The binder covered a helical surface of a Streptomyces anti-sigma factor antagonist, where a nonpolar patch of leucine, valine and alanine lay beside arginines and glutamates. All structures and effects on binding described here came from computational prediction, not from experiments.

Target sequence: MDVTAGRGRCGVGVEAGEVTWVRVRGEMDPVGARTLRRALLEALERPGTREVAVDLRELVFCDSAGLNALLVARLVAVAGGRVLRLVAPGRQVTRLLEITGADCVFTVGDR

Starting minibinder, 78 residues: MAEEVLAFLRYSSDIDPETEEEVERLLERYERENPGSFSEEQIRELVEELSEILRKGGVDDEDIRAAVVYLRSYLRRQ

Target residues are labelled as such throughout; all others are the binder's. Initially, Phe8 and Tyr11 in helix 1 and Tyr70 in helix 4 covered the patch around target Leu75. Also in helix 4, Glu62, Asp63 and Arg72 formed salt bridges with target Arg38, Arg37 and Glu45, respectively.

## Variant 1: Y11L/V69D

Y11L/V69D came out far behind the starting design in the prediction. Leu11 kept the tyrosine's contacts and added target Asn68, but Asp69 placed a negative charge beside target Glu45. Repulsion plausibly contributed, and Arg77 also lost its hydrogen bond to the target.

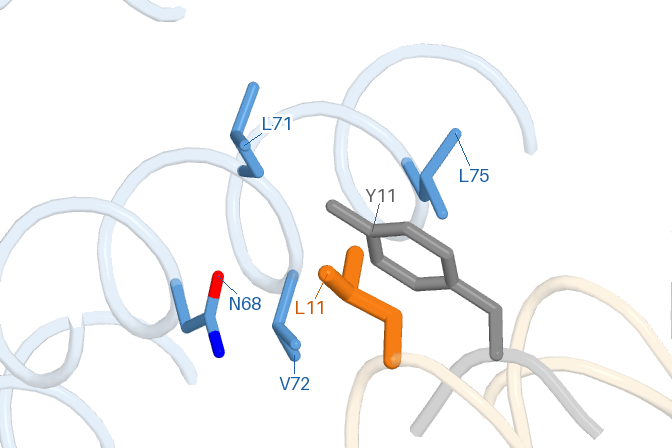
Y11L, with the old side chain gray, the new one orange, and target Asn68, Leu71, Val72 and Leu75 blue. In every panel, a dashed line is a polar contact in that particular model; a bond that most other predictions lack is treated as absent in the text.

## Variant 2: Y11F/A66M

With Y11F/A66M, predicted affinity was much lower than at the start. Phe11 lost contact with target Leu71, while Met66 pressed against target Arg37, Leu41 and Val72, which alanine had only grazed. Asp63 lost its salt bridge, possibly through crowding.

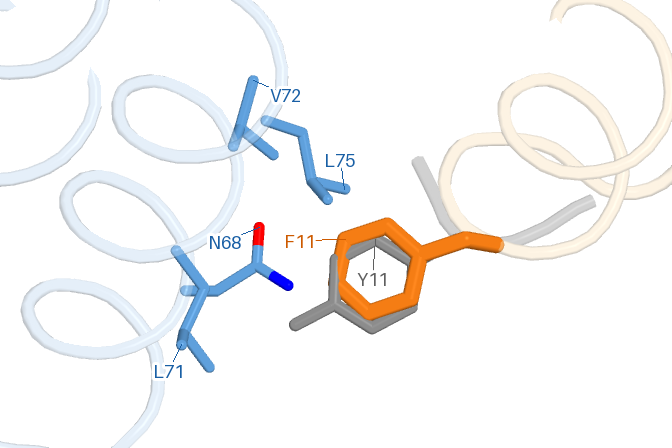
Y11F beside target Leu71, Val72 and Leu75.

## Variant 3: S73A/R77S

S73A/R77S improved predicted binding and became the current lead. Ala73 kept serine's contact with target Ala79, perhaps suiting that nonpolar neighbour better. Ser77 hydrogen-bonded to the backbone of target Ala79, whereas arginine had reached that of target Val78. Glu62 also gained a backbone hydrogen bond with target Arg37.

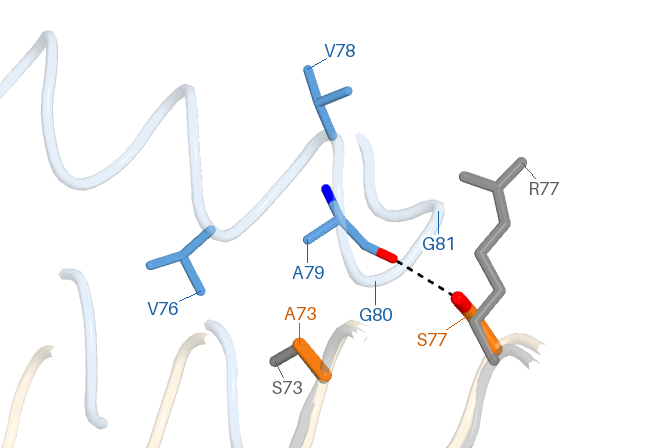
S73A and R77S near target Val78, Ala79 and Gly80.

## Variant 4: Y11F/E62D/Y70F

Y11F/E62D/Y70F came out ahead in the prediction, and all three mutations were carried forward. Each position kept its partners, so the contacts did not clearly explain the gain. Removing two hydroxyls may have suited the nonpolar patch, and Arg65 no longer sat near the like-charged target Arg38. The presence of Y11F here cast suspicion on A66M in variant 2.

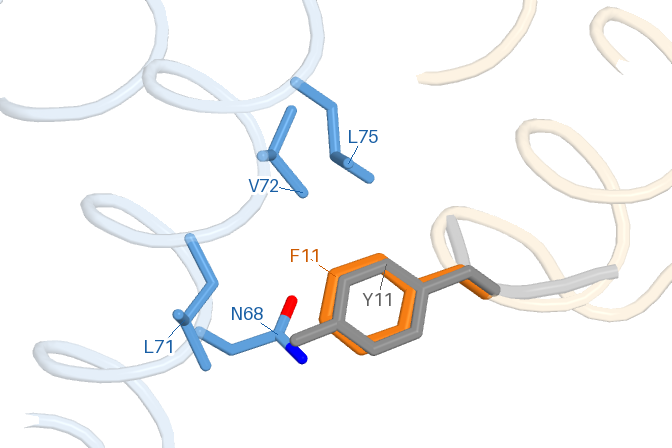
Y11F facing target Leu71, Val72 and Leu75.

## Variant 5: F11E/D63N/A73S

F11E/D63N/A73S was predicted to be severely damaging. Charged Glu11 gave up nearly all the ring's packing on target Leu71, Val72 and Leu75, while neutral Asn63 lost the salt bridge to target Arg37. Ser73 only skimmed target Ala79. Any of these losses could have mattered.

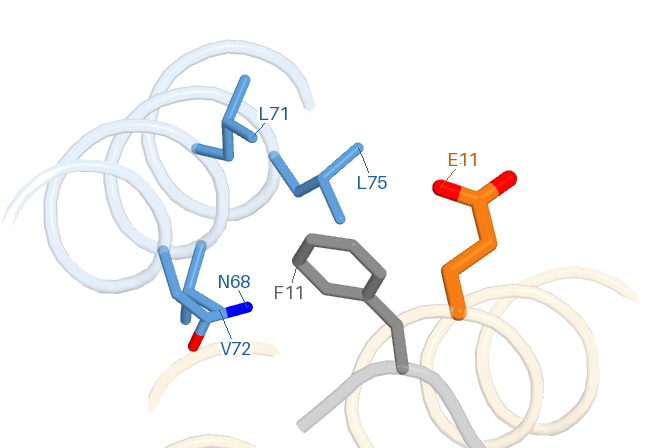
F11E near target Leu71, Val72 and Leu75.

## Variant 6: A66L/S77N

Predicted binding was reduced by A66L/S77N. Asn77 preserved serine's contacts, and Leu66 added packing on target Arg37, Leu41 and Val72. However, Asp62 lost its salt bridge to target Arg38, suggesting that bulk at position 66 disturbed neighbouring interactions.

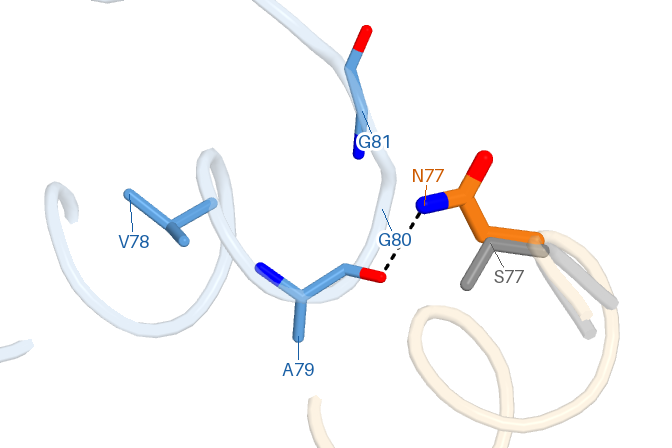
S77N beside target Ala79 and Gly80.

## Variant 7: D63G/R65K/F70W

D63G/R65K/F70W fell far behind the current lead in the prediction. Lys65 retained arginine's salt bridge to target Glu45, and Trp70 kept phenylalanine's partners. Gly63 was the likelier problem: it lost the bridge to target Arg37, and glycine tends to destabilize helices.

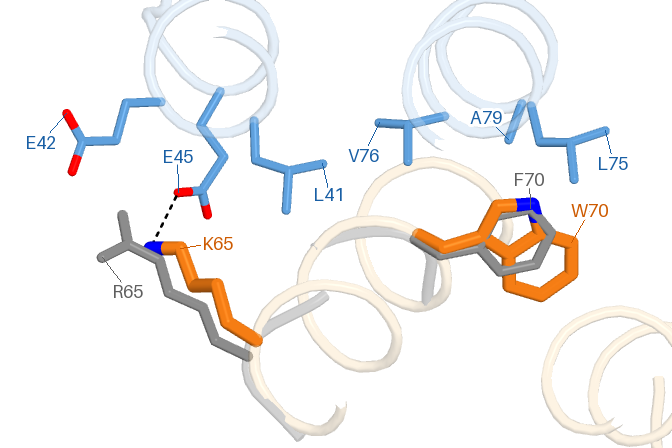
F70W and R65K with target Glu45, Leu75, Val76 and Ala79.

## Variant 8: D62W/V69K

Predicted affinity was far lower for D62W/V69K. Asp62 had engaged target Arg37 and Arg38, and Val69 had rested against target Glu45 and Val76. The variant could not be placed reliably on the target, leaving its new contacts unknown.

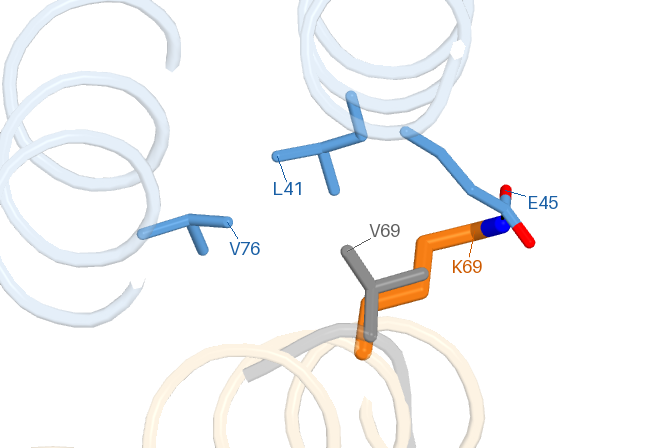
V69K near target Leu41, Glu45 and Val76.

## Variant 9: D62Q/D63W

D62Q/D63W sharply reduced predicted binding, and no dependable arrangement of the complex emerged. Both acids facing target Arg37 and Arg38 were gone, so lost charge pairing was a reasonable, though unconfirmed, explanation.

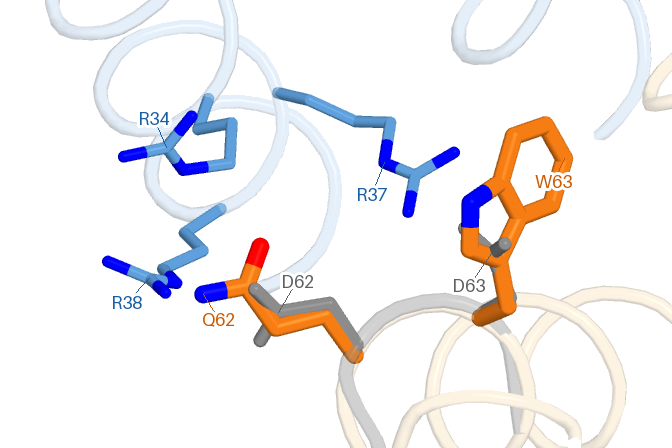
D62Q and D63W laid onto the earlier design's pose, near target Arg34, Arg37 and Arg38.

## Variant 10: D62N/R65A/A66I

The prediction put D62N/R65A/A66I far behind. The mutations removed the charges that had paired with target Arg38 and Glu45 and enlarged position 66. With the binder's placement uncertain, no new contacts could explain the result.

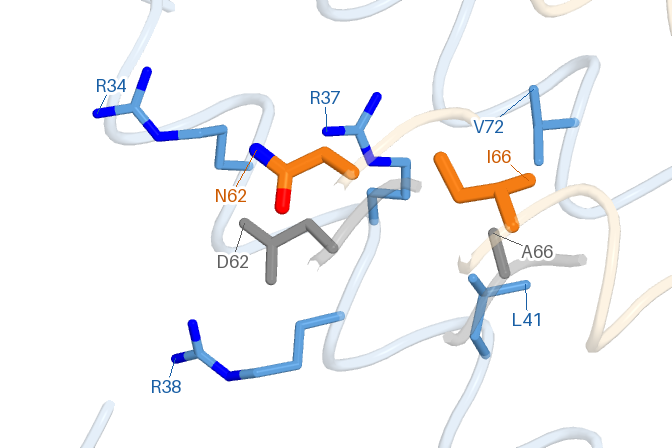
D62N and A66I with target Arg37, Arg38 and Leu41.

## Variant 11: A7S/V69A

A7S/V69A left predicted binding essentially unchanged, and the current lead stayed. Position 7 had no lasting target contact with either residue. Ala69 still touched target Glu45 but no longer target Val76, and Arg65 lost its salt bridge, suggesting that neither lost contact was essential.

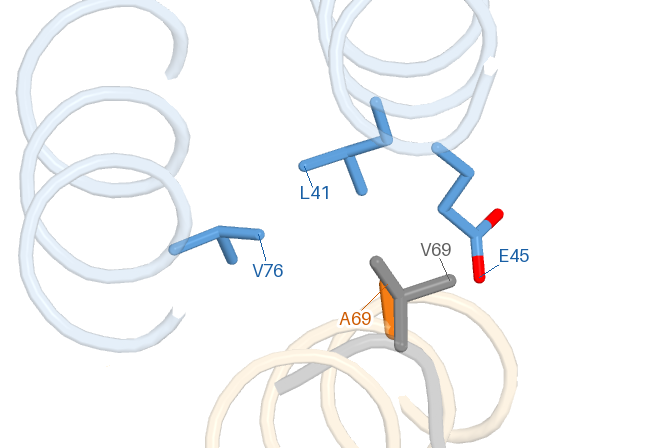
V69A beside target Leu41, Glu45 and Val76.

## Variant 12: D62G/V69L/S77E

D62G/V69L/S77E was predicted to be highly damaging. Gly62 lost aspartate's bonds with target Arg37 and Arg38, and Glu77 lost serine's hydrogen bond to target Ala79. Leu69 traded target Val76 for target Leu41. A new salt bridge from Arg65 to target Glu42 apparently could not compensate.

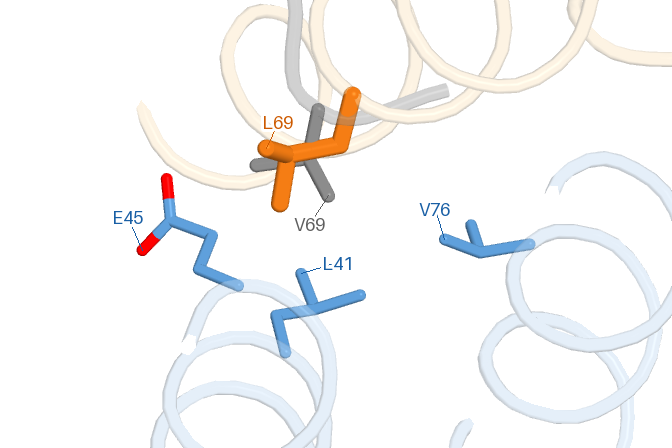
V69L among target Leu41, Glu45 and Val76.

## Variant 13: R65K/A73L/Y74N

For R65K/A73L/Y74N, predicted affinity was much lower, and the modelled complex was unreliable. Arg65 had paired with target Glu45, while Ala73 and Tyr74 had both touched target Ala79. Leucine may have been too large at position 73, but no contacts could confirm this.

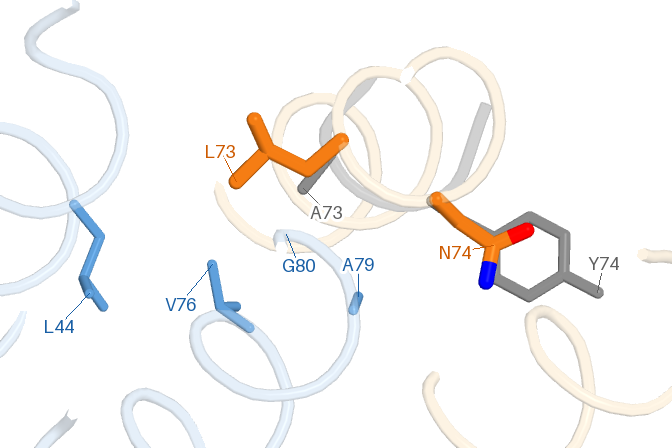
A73L and Y74N near target Val76, Ala79 and Gly80.

## Variant 14: R65Y/V68A

R65Y/V68A was predicted to be advantageous and became the current lead. Tyr65 exchanged arginine's salt bridge with target Glu45 for packing against target Arg38 and Leu41; aromatic rings can lie favorably along both kinds of side chain. Position 68 had no stable target contact before or after, so tyrosine seemed the likelier contributor, though it was never tested alone.

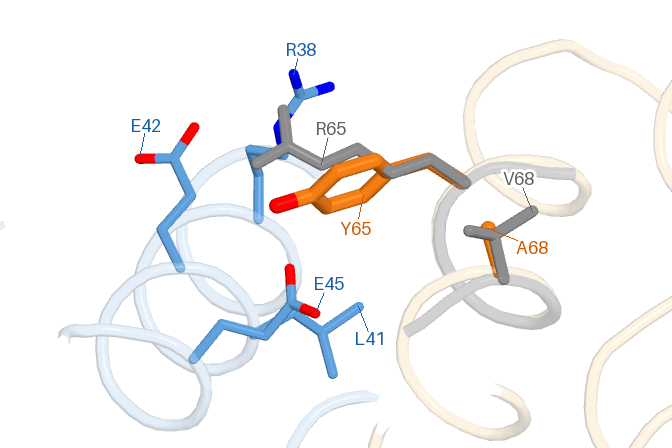
R65Y and V68A with target Arg38, Leu41 and Glu45.

## Variant 15: F11W/A66L

F11W/A66L came out behind the current lead in the prediction. Trp11 kept phenylalanine's partners, and Leu66 packed where alanine had hardly reached, yet Phe8 lost contact with target Val72 and Val76. The added bulk may have displaced that ring.

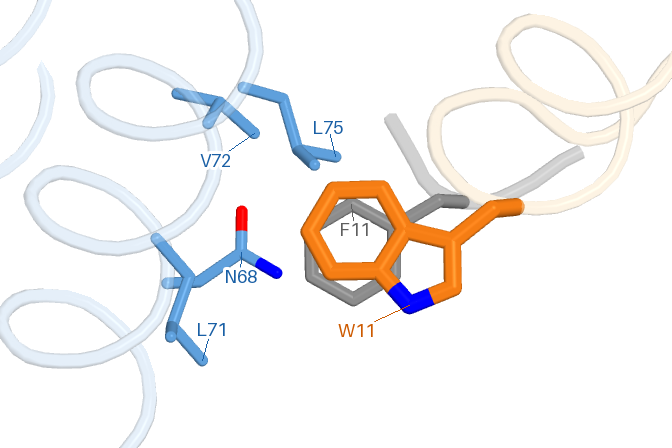
F11W facing target Leu71, Val72 and Leu75.

## Variant 16: Y65E/V69F

Y65E/V69F was predicted to be tolerated, with no clear gain, and was not kept. Glu65 replaced tyrosine's packing with a salt bridge to target Arg38, while Phe69 gained target Glu42 and lost target Val76. These exchanges may have roughly balanced.

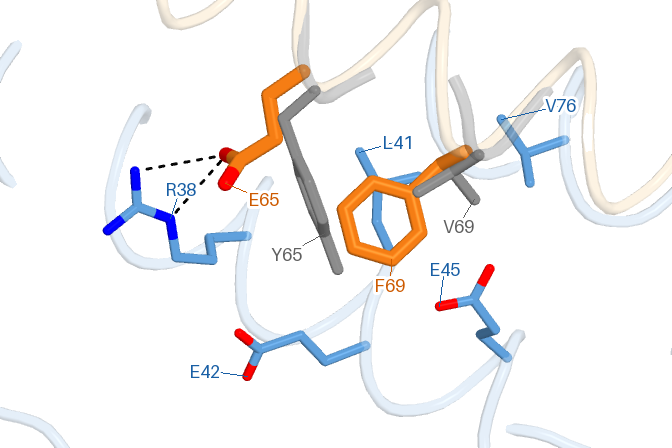
Y65E and V69F near target Arg38, Leu41, Glu42 and Glu45.

## Variant 17: D63W/F70W/Y74F

Predicted affinity was lower with D63W/F70W/Y74F. Trp63 swapped a salt bridge for packing on target Arg37 and Val72, Trp70 added a hydrogen bond to the backbone of target Leu75, and position 74 still only brushed target Ala79. Phe8, Asp62 and Ser77 also lost contacts, and the losses seemingly outweighed the additions.

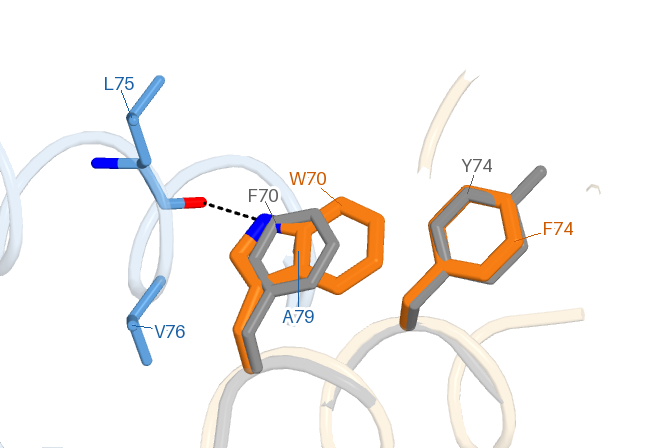
F70W and Y74F beside target Leu75, Val76 and Ala79.

## The final design

The best design was variant 14, which carried Y11F/E62D/R65Y/V68A/Y70F/S73A/R77S. Its predicted binding was greatly improved over the start, and its interface was modelled with confidence.

Final sequence: MAEEVLAFLRFSSDIDPETEEEVERLLERYERENPGSFSEEQIRELVEELSEILRKGGVDDDDIYAAAVFLRAYLRSQ

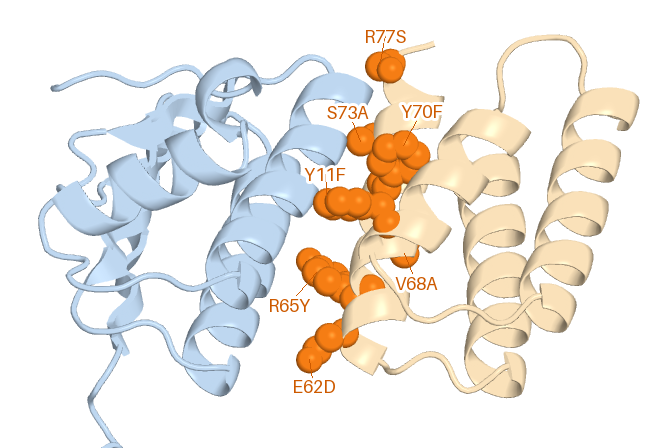
The final complex, with the target pale blue, the binder pale orange, and side chains that differ from the start as orange spheres.

The predictions favored phenylalanines at binder positions 8, 11 and 70 over the patch formed by target Leu71, Val72, Leu75, Val76 and Ala79, although Phe8 was never varied. Beside target Ala79, they favored the small pair Ala73 and Ser77, with serine bonding to the target backbone.

On the charged side, they favored acids at positions 62 and 63, facing target Arg37. Arg72 and Arg76, also never varied, paired with target Glu45. Positions 65 and 69 were more flexible: tyrosine or glutamate served at 65, and valine, alanine or phenylalanine at 69.

The predictions argued against removing either acid, enlarging Ala66, charging position 69 or giving up the aromatic ring at position 11. Every variant that did so came out behind, though always in company with other mutations.